Substitutions in a minibinder against a nucleotidyl transferase domain

The surface covered by the binder was mostly helical, with a hydrophobic patch of leucine, phenylalanine and isoleucine bordered by polar and acidic side chains. It belongs to a polymerase nucleotidyl transferase domain-containing protein from Lentisphaerota. All structures and statements about binding here come from computation, not measurement.

Target sequence: MCQLDRLQLLKAEIRRIAHRHHVSRIFVFGSCARREETPESDIDFLAEFNDNASLFDQIGMQQALSDMLKCKVDVIPSTSLSDPDFGAGVQKDMVAL

Starting binder, 63 residues: SSPRERIYRRAMLAPIISRLLLDHRAGILTPGDFDEYMARIRYYSADEEQYEGLRAEILRLLQ

Predicted starting complex, target first:
């Protein structure tokens, strides 16, 4: 089973962790979203943080997801989409959970 | 501009703080390592107020 399919099966738990950290919407991007991951690949999440979230919500969510999934996880805030080099590629390939 | 700079600083700060906290959880964070992490965090902080806020919360989490 690929990581994207695994993540979709776990989306209720992923959303619960995300909501605890003041995230309204969560997406997968990168190699997992494109189904091109290797065993060494990080799982890349894009998160829409509410206005009252802090940097520590980002870090805490990343750690909680990594613990639950038993994989290295990167959580990137959606504000990073404003960088055109990053944002164009991510928005094209990202998959909502 | 200021929003772009804020996004950049957050992108640099997040992995440094994350690694600091992981080393602590693994029991391998020495006082020298802590000082080195805090120096890097200070470098990427926008100002002293942000640095002091980050330091205070990190210390709270290390308890």
């Amino acid at each position: 089973m690929c990581q994207l399919d695994r993540l979709q099966l776990l989306k209720a738990e992923i959303r619960r962790i995300a909501h605890r950290h003041h995230v309204s919407r969560i997406f997968v991007f990168g190699s997992c979203a494109r189904r091109e991951e290797t065993p060494e690949s990080d799982i890349d999440f894009l998160a829409e943080f509410n206005d009252n979230a802090s940097l520590f919500d980002q870090i805490g969510m990343q750690q909680a997801l990594s613990d639950m999934l038993k994989c290295k996880v990167d959580v990137i805030p959606s504000t990073s989409l404003s960088d055109p080099d990053f944002g164009a590629g991510v928005q094209k390939d990202m998959v909502a959970l | 501009s200021s929003p772009r700079e804020r996004i950049y600083r957050r992108a640099m700060l997040a992995p440094i703080i994350s690694r600091l906290l992981l080393d602590h959880r693994a029991g391998i964070l020495t006082p020298g390592d802590f000082d080195e992490y805090m120096a890097r965090i200070r470098y990427y902080s926008a100002d002293e107020e942000q640095y002091e806020g980050l330091r205070a919360e990190i210390l709270r989490l290390l308890q």

In binder helix 1, I7 lay against target T79, while R10 rested on target L55 and P77 and hydrogen-bonded to target Q58. Further along, I17 covered target F56 and I59, and R25 formed a salt bridge with target D67. Binder helix 3 gathered L54, E57, I58 and L61 around target F56. Each variant was made from the best design so far, and all substitutions were in the binder.

R10Q with S18R ranked far lower than the starting design. The variant could not be placed reliably on the target, so its contacts were unknown. Glutamine may lack the reach that let R10 span target L55, Q58 and P77, or arginine may have been too large where S18 had grazed target I59 and Q62.

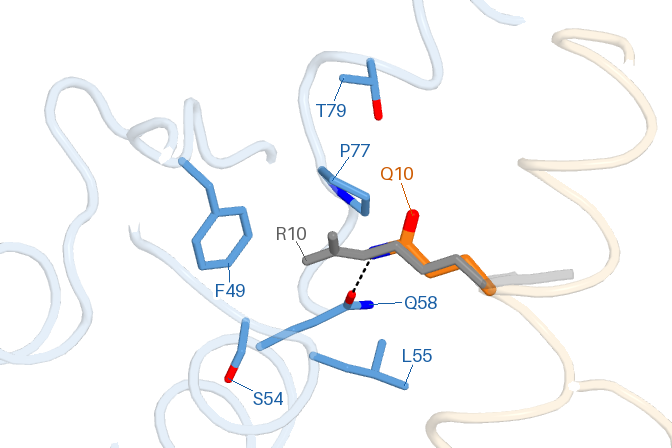
R10Q, with the old side chain in gray, the new one in orange and target residues, including L55, Q58 and P77, in blue. Only one of the repeated predictions is pictured each time, with dashes for its possible hydrogen bonds; a bond that most other predictions lack is treated as absent in the text.

With D33G and L54N, the modelled interface improved, and both were carried forward. Position 33 in helix 2 had no lasting target contact with either side chain, and N54 lay against target F56 as leucine had. In helix 1, R10 gained packing against target Q58, and L13 against target L55. The binder may have settled a little differently, but neither substitution could be credited alone.

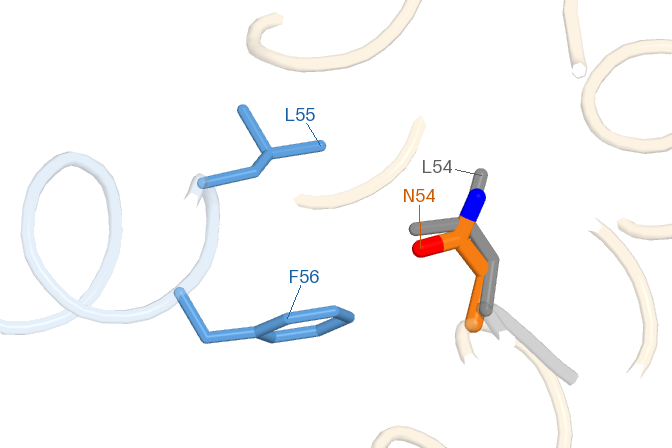
L54N beside target L55 and F56.

Q50E and N54Y, both in helix 3, left the ranking about the same and were not kept. Position 50 stayed out of the interface. The larger Y54 reached target L55 as well as F56, but binder R10 lost its hydrogen bond and packing with target Q58, which may have offset the added contact.

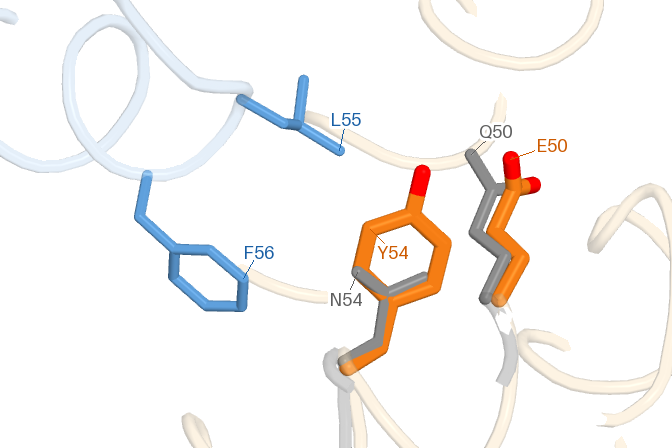
N54Y and Q50E, with target L55 and F56.

L13Y brought a large predicted loss. Leucine had made a hydrophobic contact from helix 1 to target L55, and with tyrosine no dependable arrangement of the complex emerged. The long, rigid side chain may not have fitted the space available.

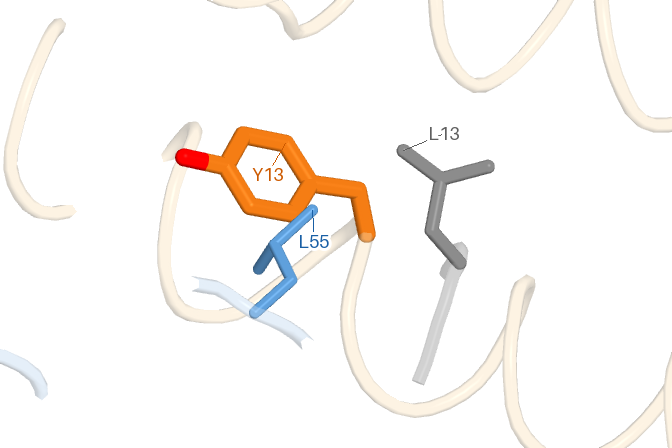
L13Y next to target L55.

P15K was predicted to stabilize the complex and joined D33G and L54N in the best design so far. Neither side chain made steady contact with the target, but contacts shifted along helix 1. R4 gained a salt bridge to target D83, S18 gained a hydrogen bond to target Q62, and I7 moved from target T79 to S80. R10 lost its packing against target Q58 but kept the hydrogen bond. Proline lacks the backbone hydrogen needed for regular helical bonding, so replacing it may have let the helix lie better along the target.

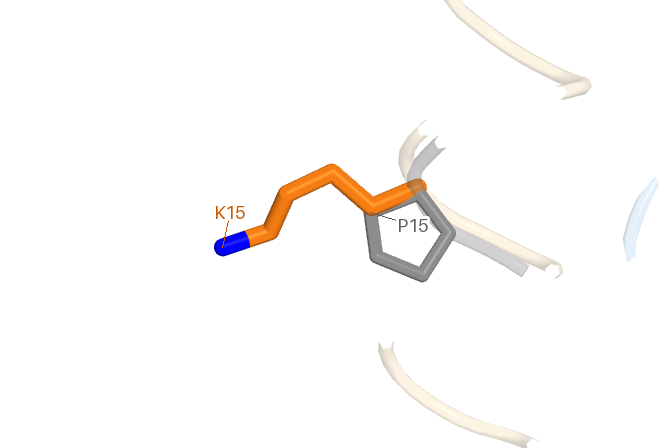
P15K, with no target residue near enough to be drawn.

The modelled interface deteriorated sharply with I17Y. Isoleucine had bridged target F56 and I59, whereas the tyrosine variant had no trustworthy placement. A bulky ring with a polar tip was probably a poor match for this part of the hydrophobic patch.

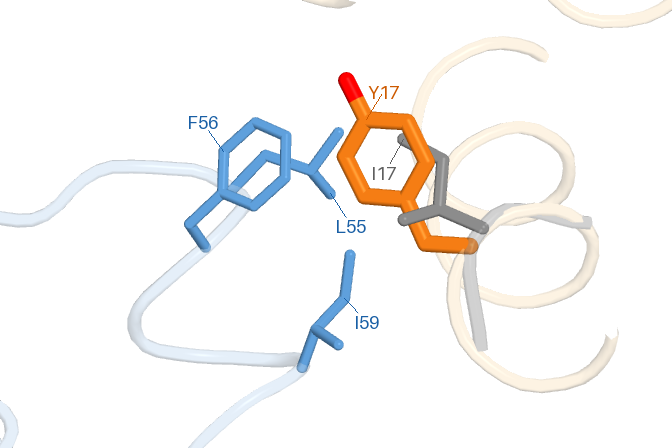
I17Y laid onto the earlier design's pose, with target L55, F56 and I59.

L13H was computed to be roughly neutral and was not retained. Histidine preserved the contact with target L55, and binder N54, by then only grazing target F56, settled against it again. Since the position accepted this smaller, polar ring, size or shape seemed a likelier problem for tyrosine than polarity.

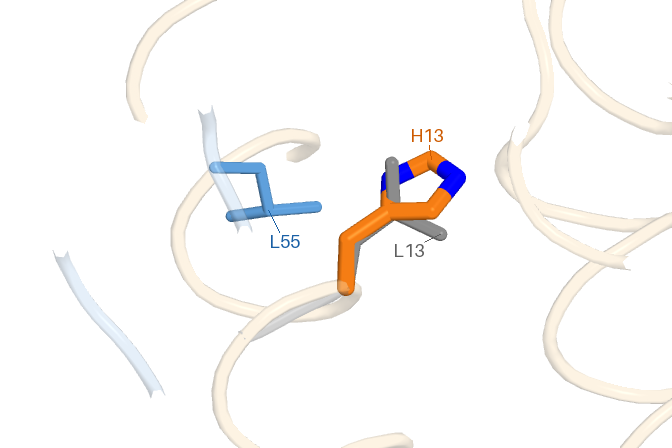
L13H next to target L55.

I7E ranked lower. Isoleucine had rested against target S80, and glutamate instead hydrogen-bonded to target T79 and S80. Those bonds may not have repaid the lost packing and the cost of drawing a charged group out of water.

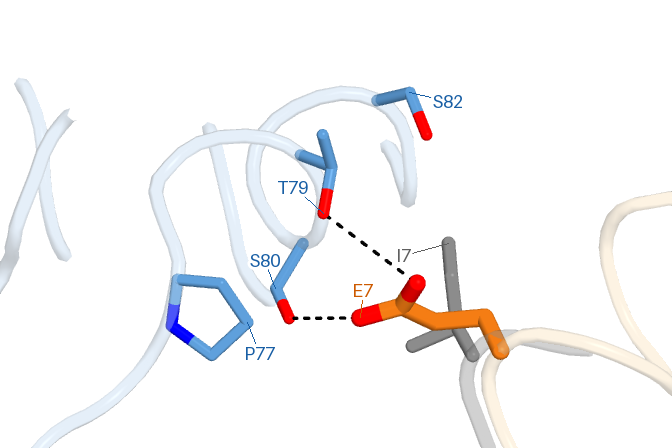
I7E among target P77, T79, S80 and S82.

Together, A14D and S18N were computed to be strongly unfavorable. In helix 1, A14 had sat at the edge of contact with target L55, Q58 and I59, and S18 had hydrogen-bonded to target Q62. The variant's position was too uncertain to assign new contacts. A charge beside the hydrophobic patch was a plausible cause, though asparagine may also have contributed.

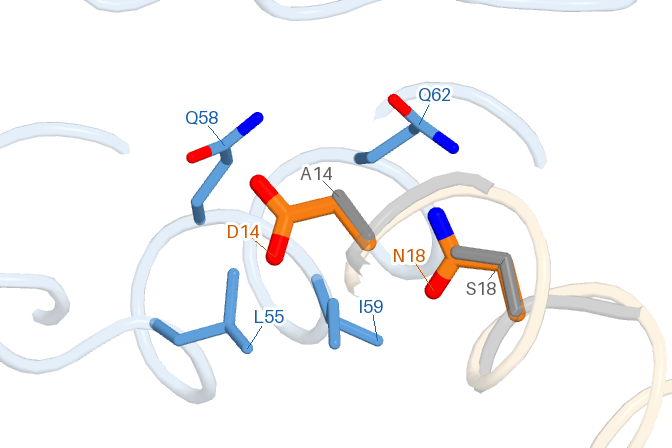
A14D and S18N laid onto the earlier design's pose, with target L55, Q58, I59 and Q62.

R10K with A14S was predicted to destabilize the complex greatly. Lysine kept the positive charge but only brushed target L55, without arginine's contact with target P77 or hydrogen bond to target Q58. S14 made the same marginal contacts as alanine, and S18 lost its bond to target Q62. The contacts suggested a need for arginine's broad, hydrogen-bonding tip, although the two substitutions were not separated.

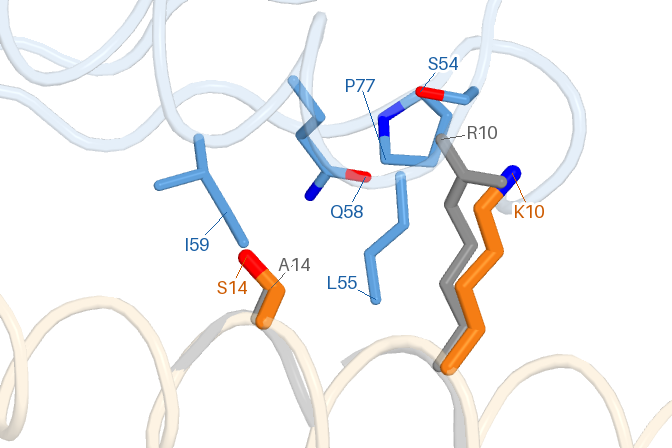
R10K and A14S, with target L55, Q58, I59 and P77.

R4K produced no clear predicted change and was not adopted. Near the start of helix 1, lysine kept the salt bridge to target D83, packed against that residue and added a bridge to target D85. Either positive side chain appeared to suit this acidic edge.

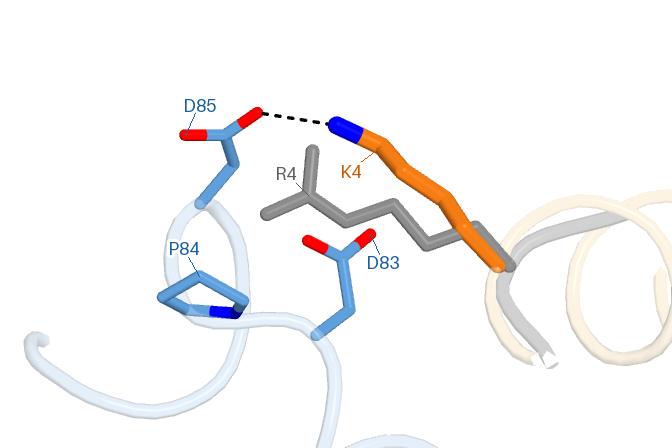
R4K near target D83, P84 and D85.

N54I ranked about level with the best design so far, so asparagine stayed. N54 had only skimmed target L55 and F56, while isoleucine sat against the F56 ring. As with tyrosine earlier, more hydrophobic contact here brought no evident advantage.

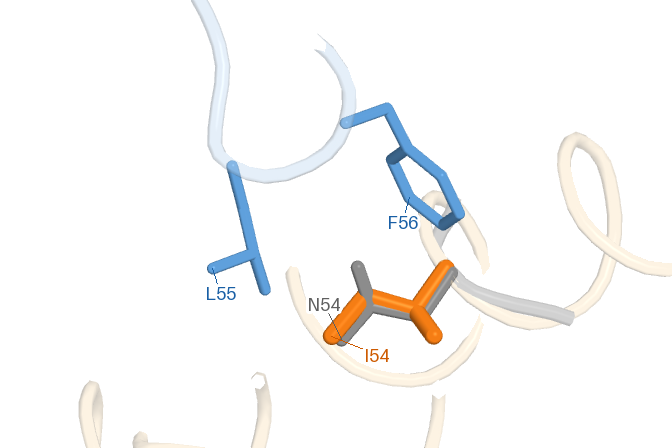
N54I beside target L55 and F56.

Combining I7T and A14F gave a predicted loss. The smaller threonine gave up the contact with target S80, while phenylalanine pressed against target L55, Q58, I59 and Q62, where alanine had made little contact. Binder N54 gained packing with target F56, but R4 lost its bridge to target D83 and S18 its bond to target Q62. The ring may have displaced helix 1, though I7T could also explain the result.

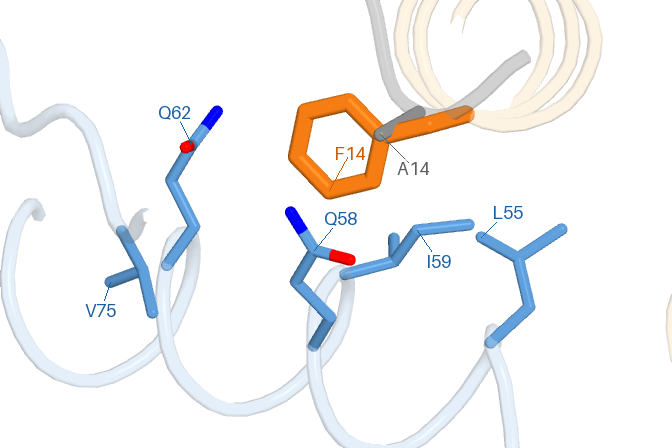
A14F among target L55, Q58, I59 and Q62.

With S18A the modelled interface was about as good as before, and serine was kept. Alanine could not hydrogen-bond to target Q62 and only lightly touched it and target I59. That bond therefore seemed to contribute little on its own.

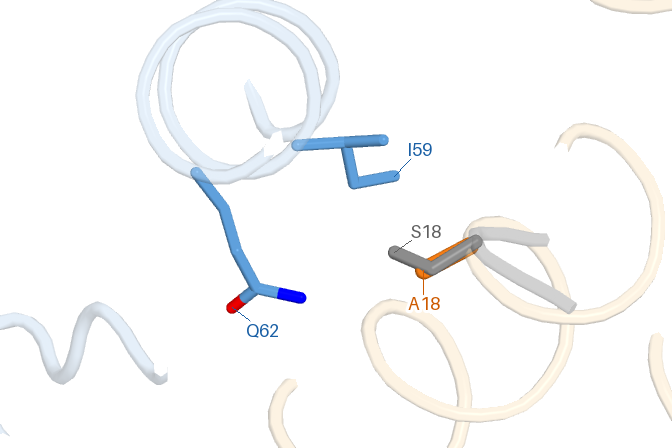
S18A near target I59 and Q62.

R10L with D23H was computed to be unfavorable. Leucine made only glancing contact with target L55 and did not replace arginine's contacts with target Q58 and P77. I7 also came away from target S80, and S18 lost its bond to target Q62. Position 23 in helix 1 had no steady target contact before or after, making R10L the likelier, though unproven, cause.

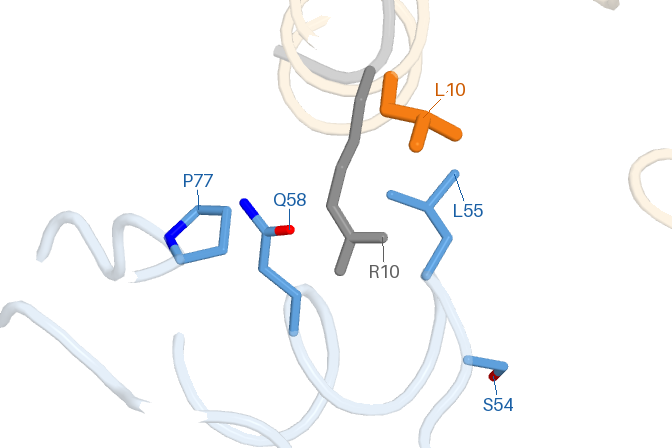
R10L with target S54, L55, Q58 and P77.

The modelled interface deteriorated with I7Y. Tyrosine lay against target S80 as isoleucine had, while S18 lost its hydrogen bond to target Q62. Because S18A had shed that bond without a clear penalty, the contacts did not explain this outcome well.

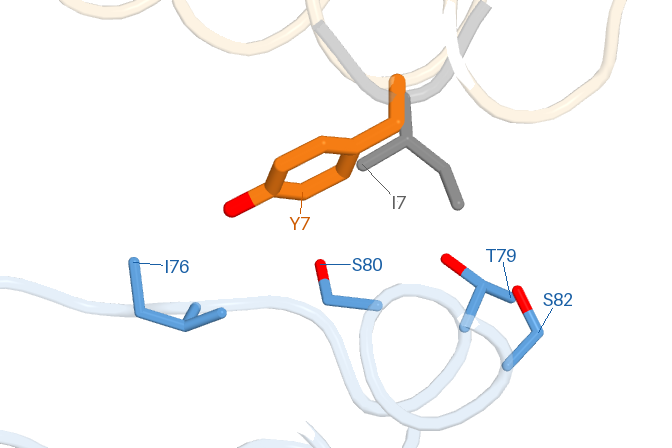
I7Y among target I76, T79, S80 and S82.

Pairing R4S with I7Y ranked lower than the best design so far. The short, uncharged serine lost the salt bridge and hardly reached target D83. Y7 traded the contact with target S80 for packing against target T79 and S82 and a hydrogen bond to the T79 backbone. I7Y had ranked lower alone, so any separate cost of R4S remained uncertain.

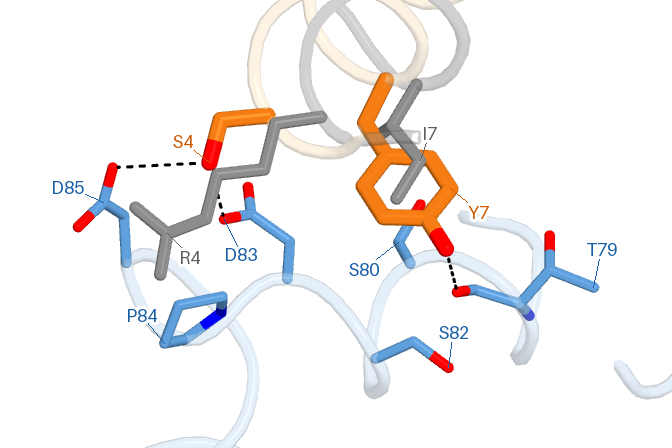
I7Y and R4S, with target T79, S80, S82 and D83.

The best design overall carried P15K, D33G and L54N. It ranked far higher than the starting design, and its interface was predicted with confidence.

Final sequence: SSPRERIYRRAMLAKIISRLLLDHRAGILTPGGFDEYMARIRYYSADEEQYEGNRAEILRLLQ

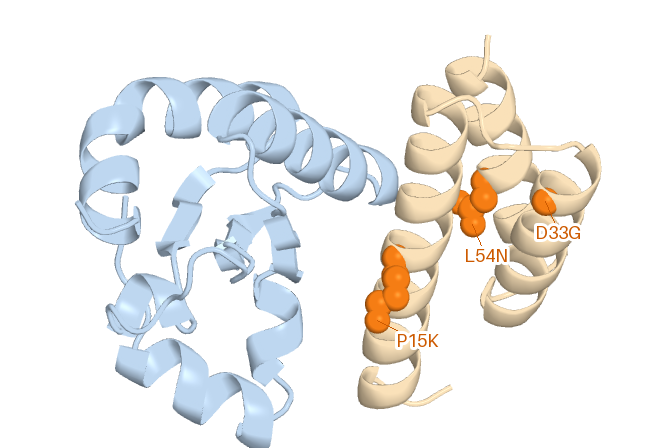
The whole final complex, with the target in pale blue, the binder in pale orange and side chains that differ from the start as orange spheres.

The predictions favored a binder that covered target L55, F56 and I59 with moderately sized hydrophobic side chains: L13 and I17 from helix 1, and I58 and L61, alongside E57, from helix 3. Around that patch they favored arginine at binder position 10, reaching target L55, Q58 and P77, although every replacement there came with a second substitution. Isoleucine was preferred at position 7, beside target S80. Arginine or lysine at position 4 met target D83, and R25, never varied, paired with target D67. Away from the contact surface, lysine was favored over proline at position 15 in helix 1.

Binder position 54 accepted varied side chains, position 13 tolerated histidine, and position 18 took serine or alanine. The predictions argued against tyrosine at positions 7, 13 and 17 and glutamate at position 7. Less certainly, since the evidence came from paired substitutions, they also favored keeping alanine at position 14 and avoiding larger side chains at position 18, where helix 1 passed close to the target.